# Refining a nanobody against a BlaI/MecI/CopY family regulator

The starting design was a nanobody that sat against a largely helical surface of a BlaI/MecI/CopY family transcriptional regulator from *Gemmiger formicilis*, using its framework and all three CDR loops. Every structure and binding outcome described here was computed rather than measured.

Target sequence: MGITENSLRMTLSENSVMQVLWNAKEPMTSRQIVEAVQAAGQATWEPRSVFVLLNKLMKKKLVHVVGYANVGGSIARRFEPTMTKAEYLAFVVMDELSEEELPEFLESFSKKENPIAS

Starting nanobody: EVQLVESGGGLVQAGGSLRLSCAASGSIESSFVVGWYRQAPGKQRVVVASIYHFGYTRYSNSVKGRFTISRDNAKNTVYLQMNSLKPEDTAVYYCWLLESSGRLYWGQGTQVTVSS

Predicted complex (target, then binder):
Amino acid sequence: MGITENSLRMTLSENSVMQVLWNAKEPMTSRQIVEAVQAAGQATWEPRSVFVLLNKLMKKKLVHVVGYANVGGSIARRFEPTMTKAEYLAFVVMDELSEEELPEFLESFSKKENPIAS
Amino acid sequence: EVQLVESGGGLVQAGGSLRLSCAASGSIESSFVVGWYRQAPGKQRVVVASIYHFGYTRYSNSVKGRFTISRDNAKNTVYLQMNSLKPEDTAVYYCWLLESSGRLYWGQGTQVTVSS
């Protein structure tokens, strides 16, 4: 099983956006995202592409709008991830597993404290 | 500790419908993913449906288009709507819940029997 195309898999450009969002202490505007990606040396896309990237990430449900900021009298959306980086990585692993493989994988996570006690 | 209790199983004729419920003793809003697996006698367990806390759903190919998983966080309940049932859907159905912490919980199972 090689790399499979999944609508929820991130491109390199989308990943650059998610990395800055996951590192952020607070939700970010699109301008803040562009600046942070540029500062990290990961700007492989034009600044205006941030809107396309955010729309794709929101369609994938990886990013959502959580508020607004007043920027020079204008209102800008603030974005944050819907999950942690660790949760995203776990999702990718689980999504790669077949419906027959997934129960076995889940059992390998299972601890002595399985709550189905009776 | 979270307990999961399934209900809604039973005997149904082919082409019929059932709705399974999985009631959790605690909040499911903090869960990472919840789902259903089934196991027929002598067969491997198969995850048939999953729903992640961010809304992504996944179905096995054998049930896609016929089954729908949903969750009601206010009631701490996960549902599996099963339509167009076939004899090969006969199995014990278990709900399961994986917390973001990595803790995994399983229900006791509910029998679904689909007669021809």
């Amino acid at each position: 099983m090689g790399i499979t195309e999944n609508s929820l898999r991130m491109t390199l450009s989308e990943n650059s956006v998610m990395q800055v969002l996951w590192n952020a202490k607070e939700p970010m505007t699109s301008r803040q995202i562009v600046e942070a990606v540029q500062a990290a040396g990961q700007a492989t896309w034009e600044p205006r592409s941030v809107f396309v990237l955010l729309n794709k990430l929101m369609k994938k449900k990886l990013v959502h709008v959580v508020g607004y900021a007043n920027v020079g009298g204008s209102i800008a959306r603030r974005f944050e991830p819907t999950m942690t980086k660790a949760e995203y990585l776990a999702f990718v692993v689980m999504d790669e597993l077949s419906e027959e493989e997934l129960p076995e994988f889940l059992e390998s996570f299972s601890k002595k404290e399985n709550p189905i006690a009776s | 500790e979270v307990q999961l209790v399934e209900s809604g199983g039973g005997l149904v004729q082919a082409g019929g419908s059932l709705r399974l419920s999985c009631a959790a003793s605690g909040s499911i809003e903090s869960s990472f993913v919840v789902g259903w697996y089934r196991q027929a006698p002598g067969k491997q367990r198969v995850v048939v449906a999953s729903i992640y806390h961010f809304g992504y759903t996944r179905y096995s190919n054998s049930v896609k288009g016929r089954f729908t998983i949903s969750r009601d966080n206010a009631k701490n309940t996960v549902y599996l709507q099963m339509n167009s049932l076939k004899p090969e859907d006969t199995a014990v159905y278990y709900c399961w819940l994986l917390e973001s912490s990595g803790r995994l919980y399983w229900g006791q199972g509910t029998q679904v029997t689909v007669s021809s």

Numbering is sequential along each chain. The binder's Phe32 (CDR1) and Tyr52, Phe54 and Tyr56 (CDR2) gathered around target Phe91, while CDR3 reached target Glu87, Met94 and Leu106. In the framework, Arg45 formed a salt bridge with target Glu107, and Val47 shared a backbone hydrogen bond with target Glu99.

Each mutant was built from and compared with the baseline, the best design so far.

## Mutant 1

With p.Arg58Lys, p.Ser100Arg and p.Leu104Tyr, predicted binding was stronger, and this became the baseline. In CDR2, Arg58 had hydrogen-bonded to the backbone of target Met94 and Leu97; lysine instead formed a salt bridge and hydrogen bond with target Asp95. In CDR3, Arg100 turned a hydrogen bond with target Glu87 into a salt bridge, and Tyr104 extended packing from target Leu106 to Glu107. Complementing these acidic residues plausibly helped, though no edit was isolated.

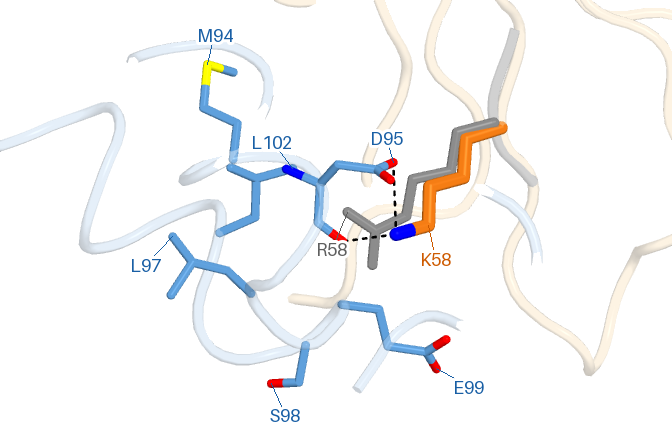
The p.Arg58Lys edit near target Met94, Asp95 and Leu97, with the old side chain gray, the new one orange and target residues blue. Here and below, any dashes link polar atoms that lie close in one sampled model; only those that persist from model to model count as bonds in the text.

## Mutant 2

Combining p.Phe32Tyr, p.Gly102Phe, p.Arg103Asp and p.Tyr104Asp scored far below the baseline. No reliable pose emerged, leaving the new contacts unknown. Binder Tyr104 had rested on target Leu106 and Glu107, so aspartate may have traded packing for charge repulsion.

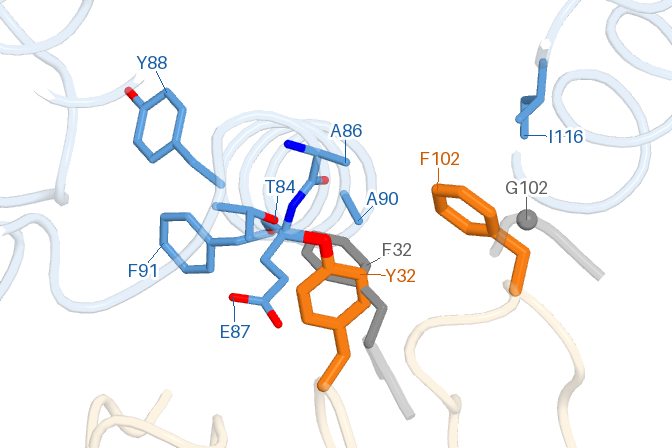
The edits p.Phe32Tyr and p.Gly102Phe near target Glu87, Ala90 and Phe91.

## Mutant 3

After p.Phe54Lys, p.Gly102Arg, p.Arg103Leu and p.Tyr105Leu, predicted binding was much weaker, with the placement uncertain. Binder Phe54 had nestled among target Leu8, Lys61, Met83 and Phe91, a largely hydrophobic site whose existing positive charge probably disfavored lysine.

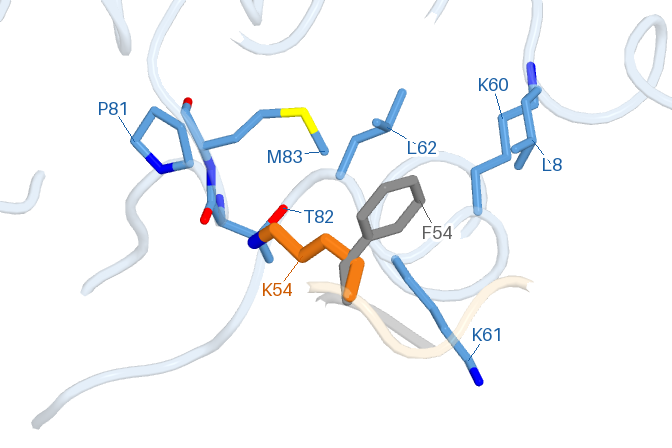
The p.Phe54Lys edit, overlaid on the baseline pose, near target Leu8, Lys61 and Met83.

## Mutant 4

The mutant carrying p.Thr57Ile, p.Ser101Gly, p.Gly102Leu and p.Tyr104Phe was predicted to bind more tightly and became the baseline. In CDR3, Gly102 had only grazed target Phe109, whereas leucine packed against target Ala86, Glu87, Ala90 and Phe109. Binder Phe104 kept tyrosine's contacts and added target Phe109 and Ser110, including a backbone hydrogen bond to Phe109.

Binder Ile57 and Gly101 made little or no contact. Burying more nonpolar surface was a likely benefit, but the pose also shifted, and binder Leu98 left target Met94 and Leu106.

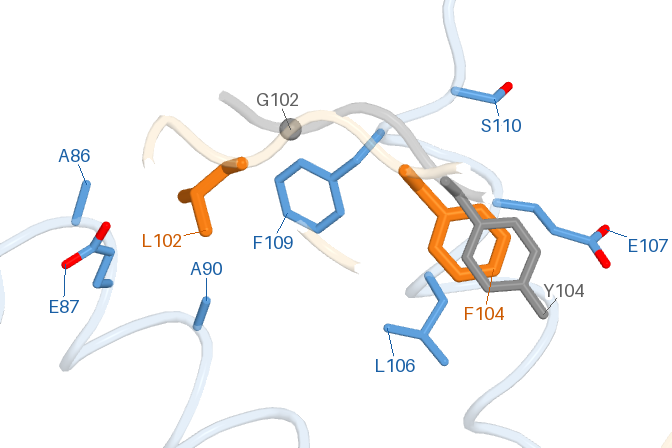
The edits p.Tyr104Phe and p.Gly102Leu near target Ala86, Ala90, Leu106 and Phe109.

## Mutant 5

Together, p.Phe32Tyr, p.Tyr52Asp, p.Leu102Ala and p.Arg103Lys scored far below the baseline and gave no dependable pose. Alanine probably gave up much of binder Leu102's packing, while Asp52 may have brought an unwelcome charge beside target Phe91.

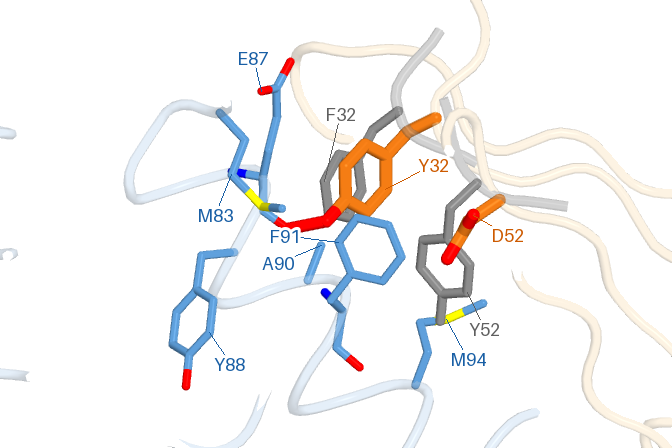
The edits p.Phe32Tyr and p.Tyr52Asp near target Met83, Glu87 and Phe91.

## Mutant 6

Predicted binding grew stronger with p.Tyr52Ser, p.His53Asp, p.Tyr56Asn and p.Arg103Thr, which were all carried forward. In CDR2, Ser52 only brushed target Phe91, and Asp53 lost histidine's hydrogen bond to the backbone of target Thr82. Binder Asn56 still met target Phe91 but lacked tyrosine's bond to target Asp95.

Despite these losses, smaller CDR2 side chains may have improved the fit, since binder Val33 now packed against target Phe91 and Met94. Replacing binder Arg103 also removed a positive charge beside target Lys111, possibly easing repulsion.

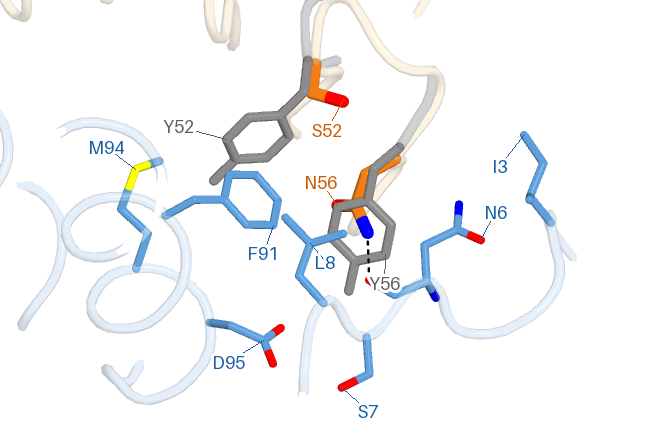
The edits p.Tyr56Asn and p.Tyr52Ser near target Phe91, Met94 and Asp95.

## Mutant 7

The edits p.Phe32Ser, p.Ile57Leu, p.Gly101Leu and p.Phe104Ile made predicted binding much weaker and left the pose unresolved. Losing two rings may have mattered: binder Phe32 had covered target Met83, Glu87 and Phe91, and binder Phe104 had covered target Leu106, Glu107 and Phe109.

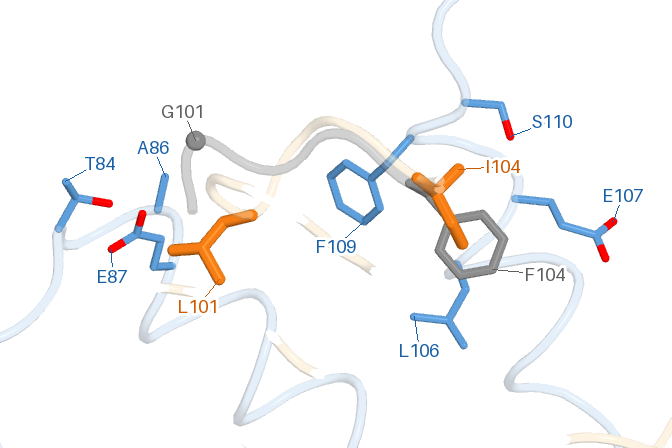
The edits p.Phe104Ile and p.Gly101Leu, overlaid on the baseline pose, near target Glu87, Leu106 and Phe109.

## Mutant 8

With p.Lys58Glu, p.Leu102Phe and p.Phe104Gln, the design scored far below the baseline and could not be placed reliably. Reversing binder Lys58's charge would be expected to break its salt bridge with target Asp95, while both CDR3 edits may have disturbed packing around target Phe109.

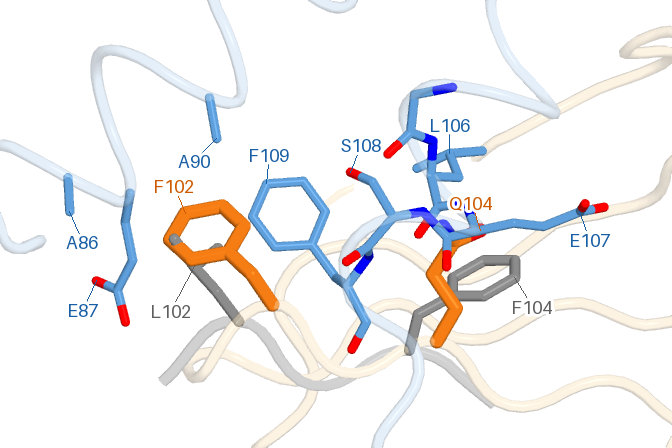
The edits p.Leu102Phe and p.Phe104Gln, overlaid on the baseline pose, near target Ala90, Leu106 and Phe109.

## Mutant 9

The combination p.Phe32Tyr, p.Phe54Glu, p.Arg100Asp and p.Phe104Leu was predicted to bind far more weakly, in no clear orientation. Aspartate could have repelled target Glu87, formerly binder Arg100's partner, and glutamate probably suited binder Phe54's hydrophobic site poorly.

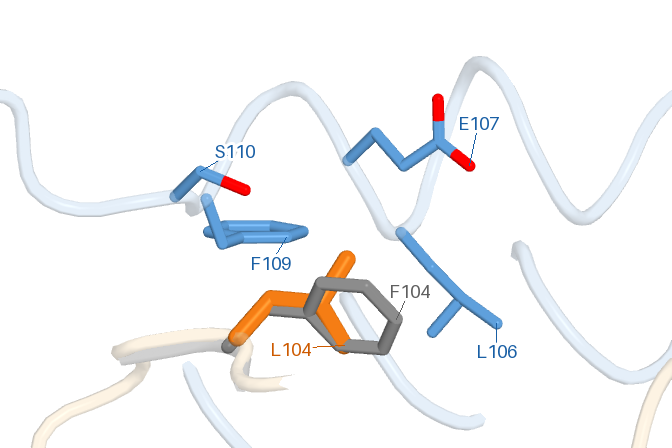
The p.Phe104Leu edit, overlaid on the baseline pose, near target Leu106, Glu107 and Phe109.

## Mutant 10

Introducing p.Phe54Val, p.Gly55Arg, p.Ile57Lys and p.Thr103Ala left predicted binding much weaker and the pose uncertain. Of the replaced residues, only Phe54 had made substantial contact. Valine, though hydrophobic, may have been too short to span target Leu8, Met83 and Phe91.

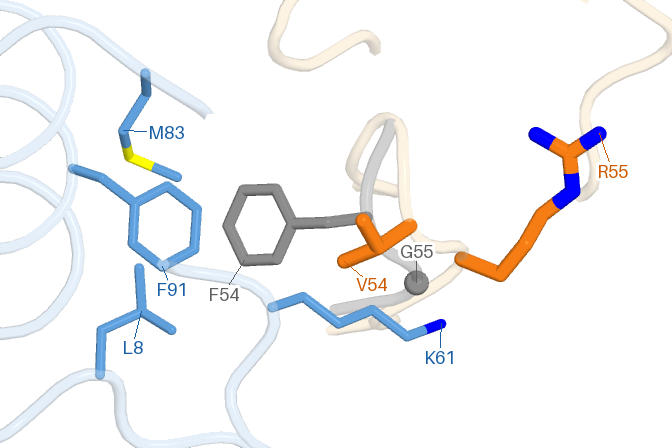
The edits p.Phe54Val and p.Gly55Arg, overlaid on the baseline pose, near target Leu8, Lys61, Met83 and Phe91.

## Mutant 11

The mutant with p.Asp53Arg, p.Asn56Arg, p.Arg100Ser and p.Thr103Ala scored below the baseline. Binder Arg53 and Arg56 gained salt bridges with target Glu87 and Asp95, respectively, and Arg53 bonded to the backbone of target Thr82. However, binder Ser100 lost arginine's bonds to target Thr82 and Glu87, and binder Lys58 lost its hydrogen bond to the target backbone. The contacts alone did not explain the decline; where a charge sat may have mattered more than adding bridges.

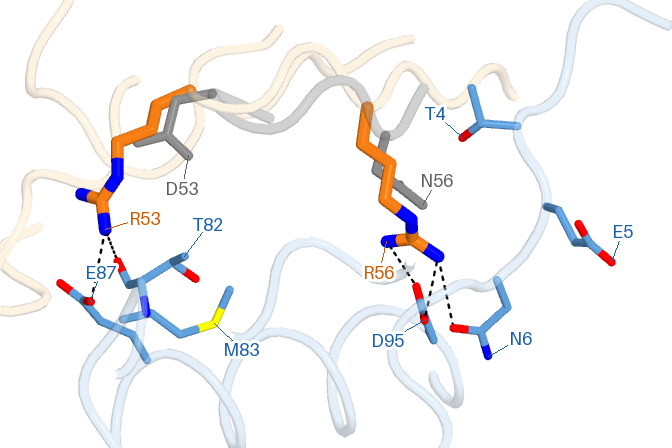
The edits p.Asn56Arg and p.Asp53Arg near target Thr82, Glu87 and Asp95.

## Mutant 12

Following p.Phe54Trp, p.Arg100Lys and p.Phe104Leu, predicted binding was weaker. Binder Leu104 kept phenylalanine's partners, but Trp54 lost target Leu8, and Lys100 scarcely reached target Glu87. Framework Tyr37 also lost a hydrogen bond to target Glu107. Even within a chemical class, shape and reach appeared to matter.

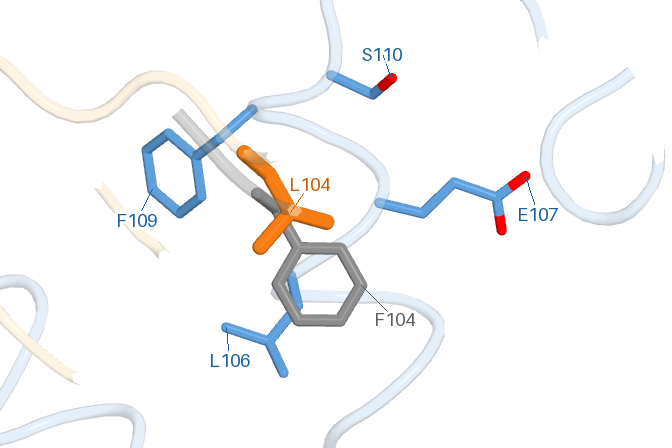
The p.Phe104Leu edit near target Leu106, Glu107 and Phe109.

## Mutant 13

The set p.Asn56Leu, p.Leu98Phe, p.Leu102His and p.Phe104Thr scored far below the baseline, without a trustworthy pose. Binder Leu98, Leu102 and Phe104 had all touched target Phe109, so enlarging one and making two more polar probably disrupted that cluster.

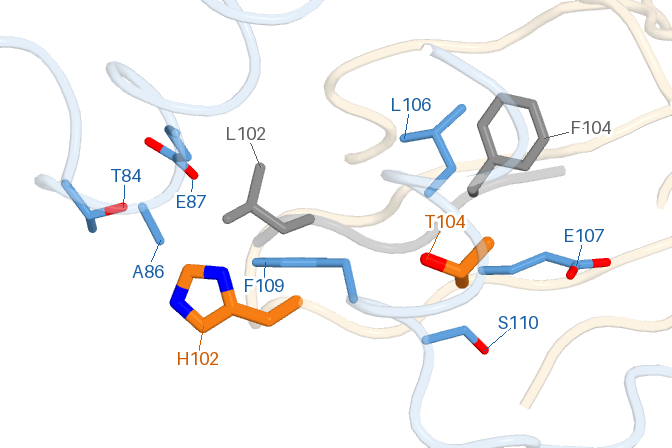
The edits p.Phe104Thr and p.Leu102His near target Glu87, Leu106 and Phe109.

## Mutant 14

Predicted binding was far weaker after p.Phe32Arg, p.Asn56Thr and p.Leu102Gly, and the pose was unsettled. Glycine removed the side chain that had met target Ala86 and Ala90, while arginine may have fitted poorly against target Met83 and Phe91, despite the nearby Glu87.

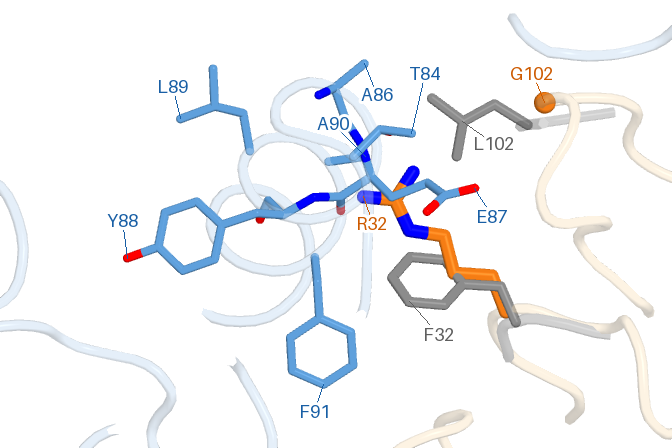
The edits p.Phe32Arg and p.Leu102Gly, overlaid on the baseline pose, near target Glu87, Ala90 and Phe91.

## Mutant 15

Carrying p.Phe32Asp, p.Phe54Tyr, p.Gly55Asp and p.Leu98Tyr, the nanobody was predicted to bind much more weakly, with no reliable placement. Binder Asp32 may have repelled target Glu87, and both tyrosines added hydroxyl groups at positions that had made largely nonpolar contacts.

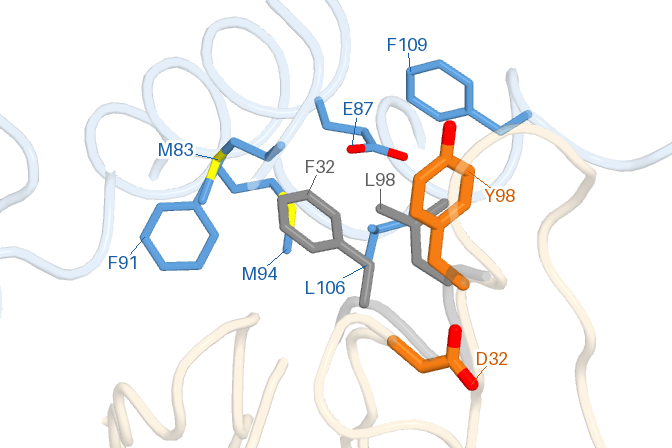
The edits p.Leu98Tyr and p.Phe32Asp, overlaid on the baseline pose, near target Glu87, Phe91 and Phe109.

## Mutant 16

With p.Phe32Leu, p.Asn56Tyr, p.Arg100Lys and p.Phe104Arg, the mutant scored far below the baseline and lacked a clear pose. Earlier baselines had accommodated binder Tyr56, so likelier causes were the loss of two phenylalanine rings and of Arg100's hold on target Glu87.

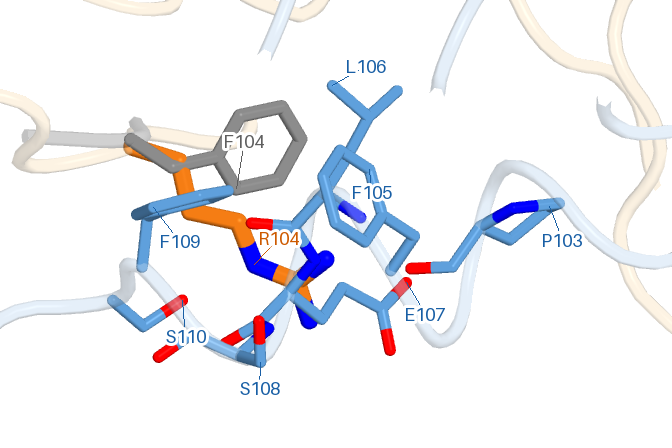
The p.Phe104Arg edit, overlaid on the baseline pose, near target Leu106, Glu107 and Phe109.

## Mutant 17

The edits p.Ser52Phe, p.Phe54Ile, p.Trp96Leu and p.Leu98Phe gave much weaker predicted binding and an uncertain pose. Binder Phe54, Trp96 and Leu98 had rested against target Phe91, Leu106 and Phe109, respectively. All the replacements were nonpolar, suggesting that hydrophobicity could not substitute for fit.

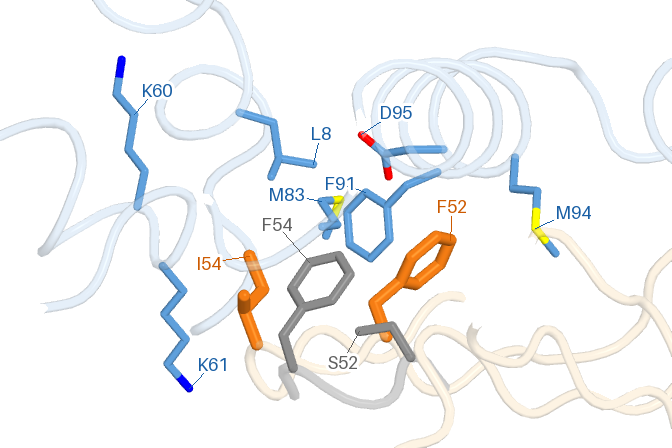
The edits p.Phe54Ile and p.Ser52Phe near target Leu8, Met83 and Phe91.

## The resulting design

Mutant 6, which also carried the retained edits of mutants 1 and 4, was the best overall. It scored far above the starting design, and its interface was predicted with confidence.

Final nanobody: EVQLVESGGGLVQAGGSLRLSCAASGSIESSFVVGWYRQAPGKQRVVVASISDFGNIKYSNSVKGRFTISRDNAKNTVYLQMNSLKPEDTAVYYCWLLERGLTFYWGQGTQVTVSS

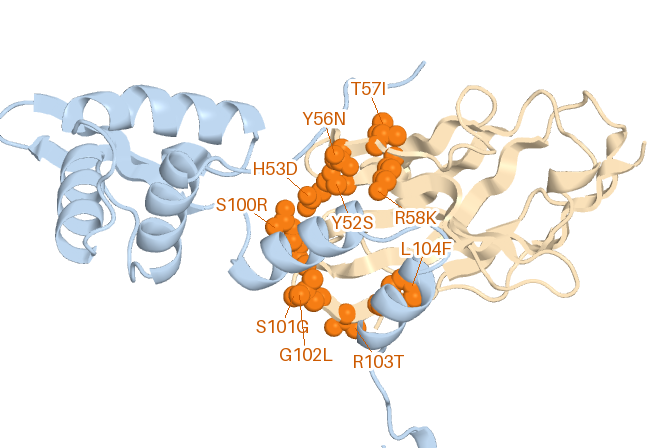
The whole final complex, with the target pale blue, the binder pale orange and side chains that differ from the start as orange spheres.

## What this target wants from a binder

Because edits came in groups, preferences at single positions remain inferences. The predictions favored well-fitted hydrophobic side chains around two target rings. Binder Phe32, Val33 and Phe54 met target Phe91, with small polar residues nearby at binder positions 52 and 56. Binder Leu98, Leu102 and Phe104 met target Phe109, alongside Trp96 on target Leu106.

Around these patches, the predictions favored specifically placed positive charges: binder Arg45, Lys58 and Arg100 facing target Glu107, Asp95 and Glu87, respectively. Backbone hydrogen bonds from binder Val47 and Phe104 supported this arrangement.

The predictions disfavored mutants that replaced binder Phe32 or Phe54, put aromatic rings at 98, shortened Arg100, or exchanged Leu102 or Phe104 for polar residues. They also argued against placing like charges together, whether acids at binder positions 58 and 100 or a positive residue at 103 beside target Lys111.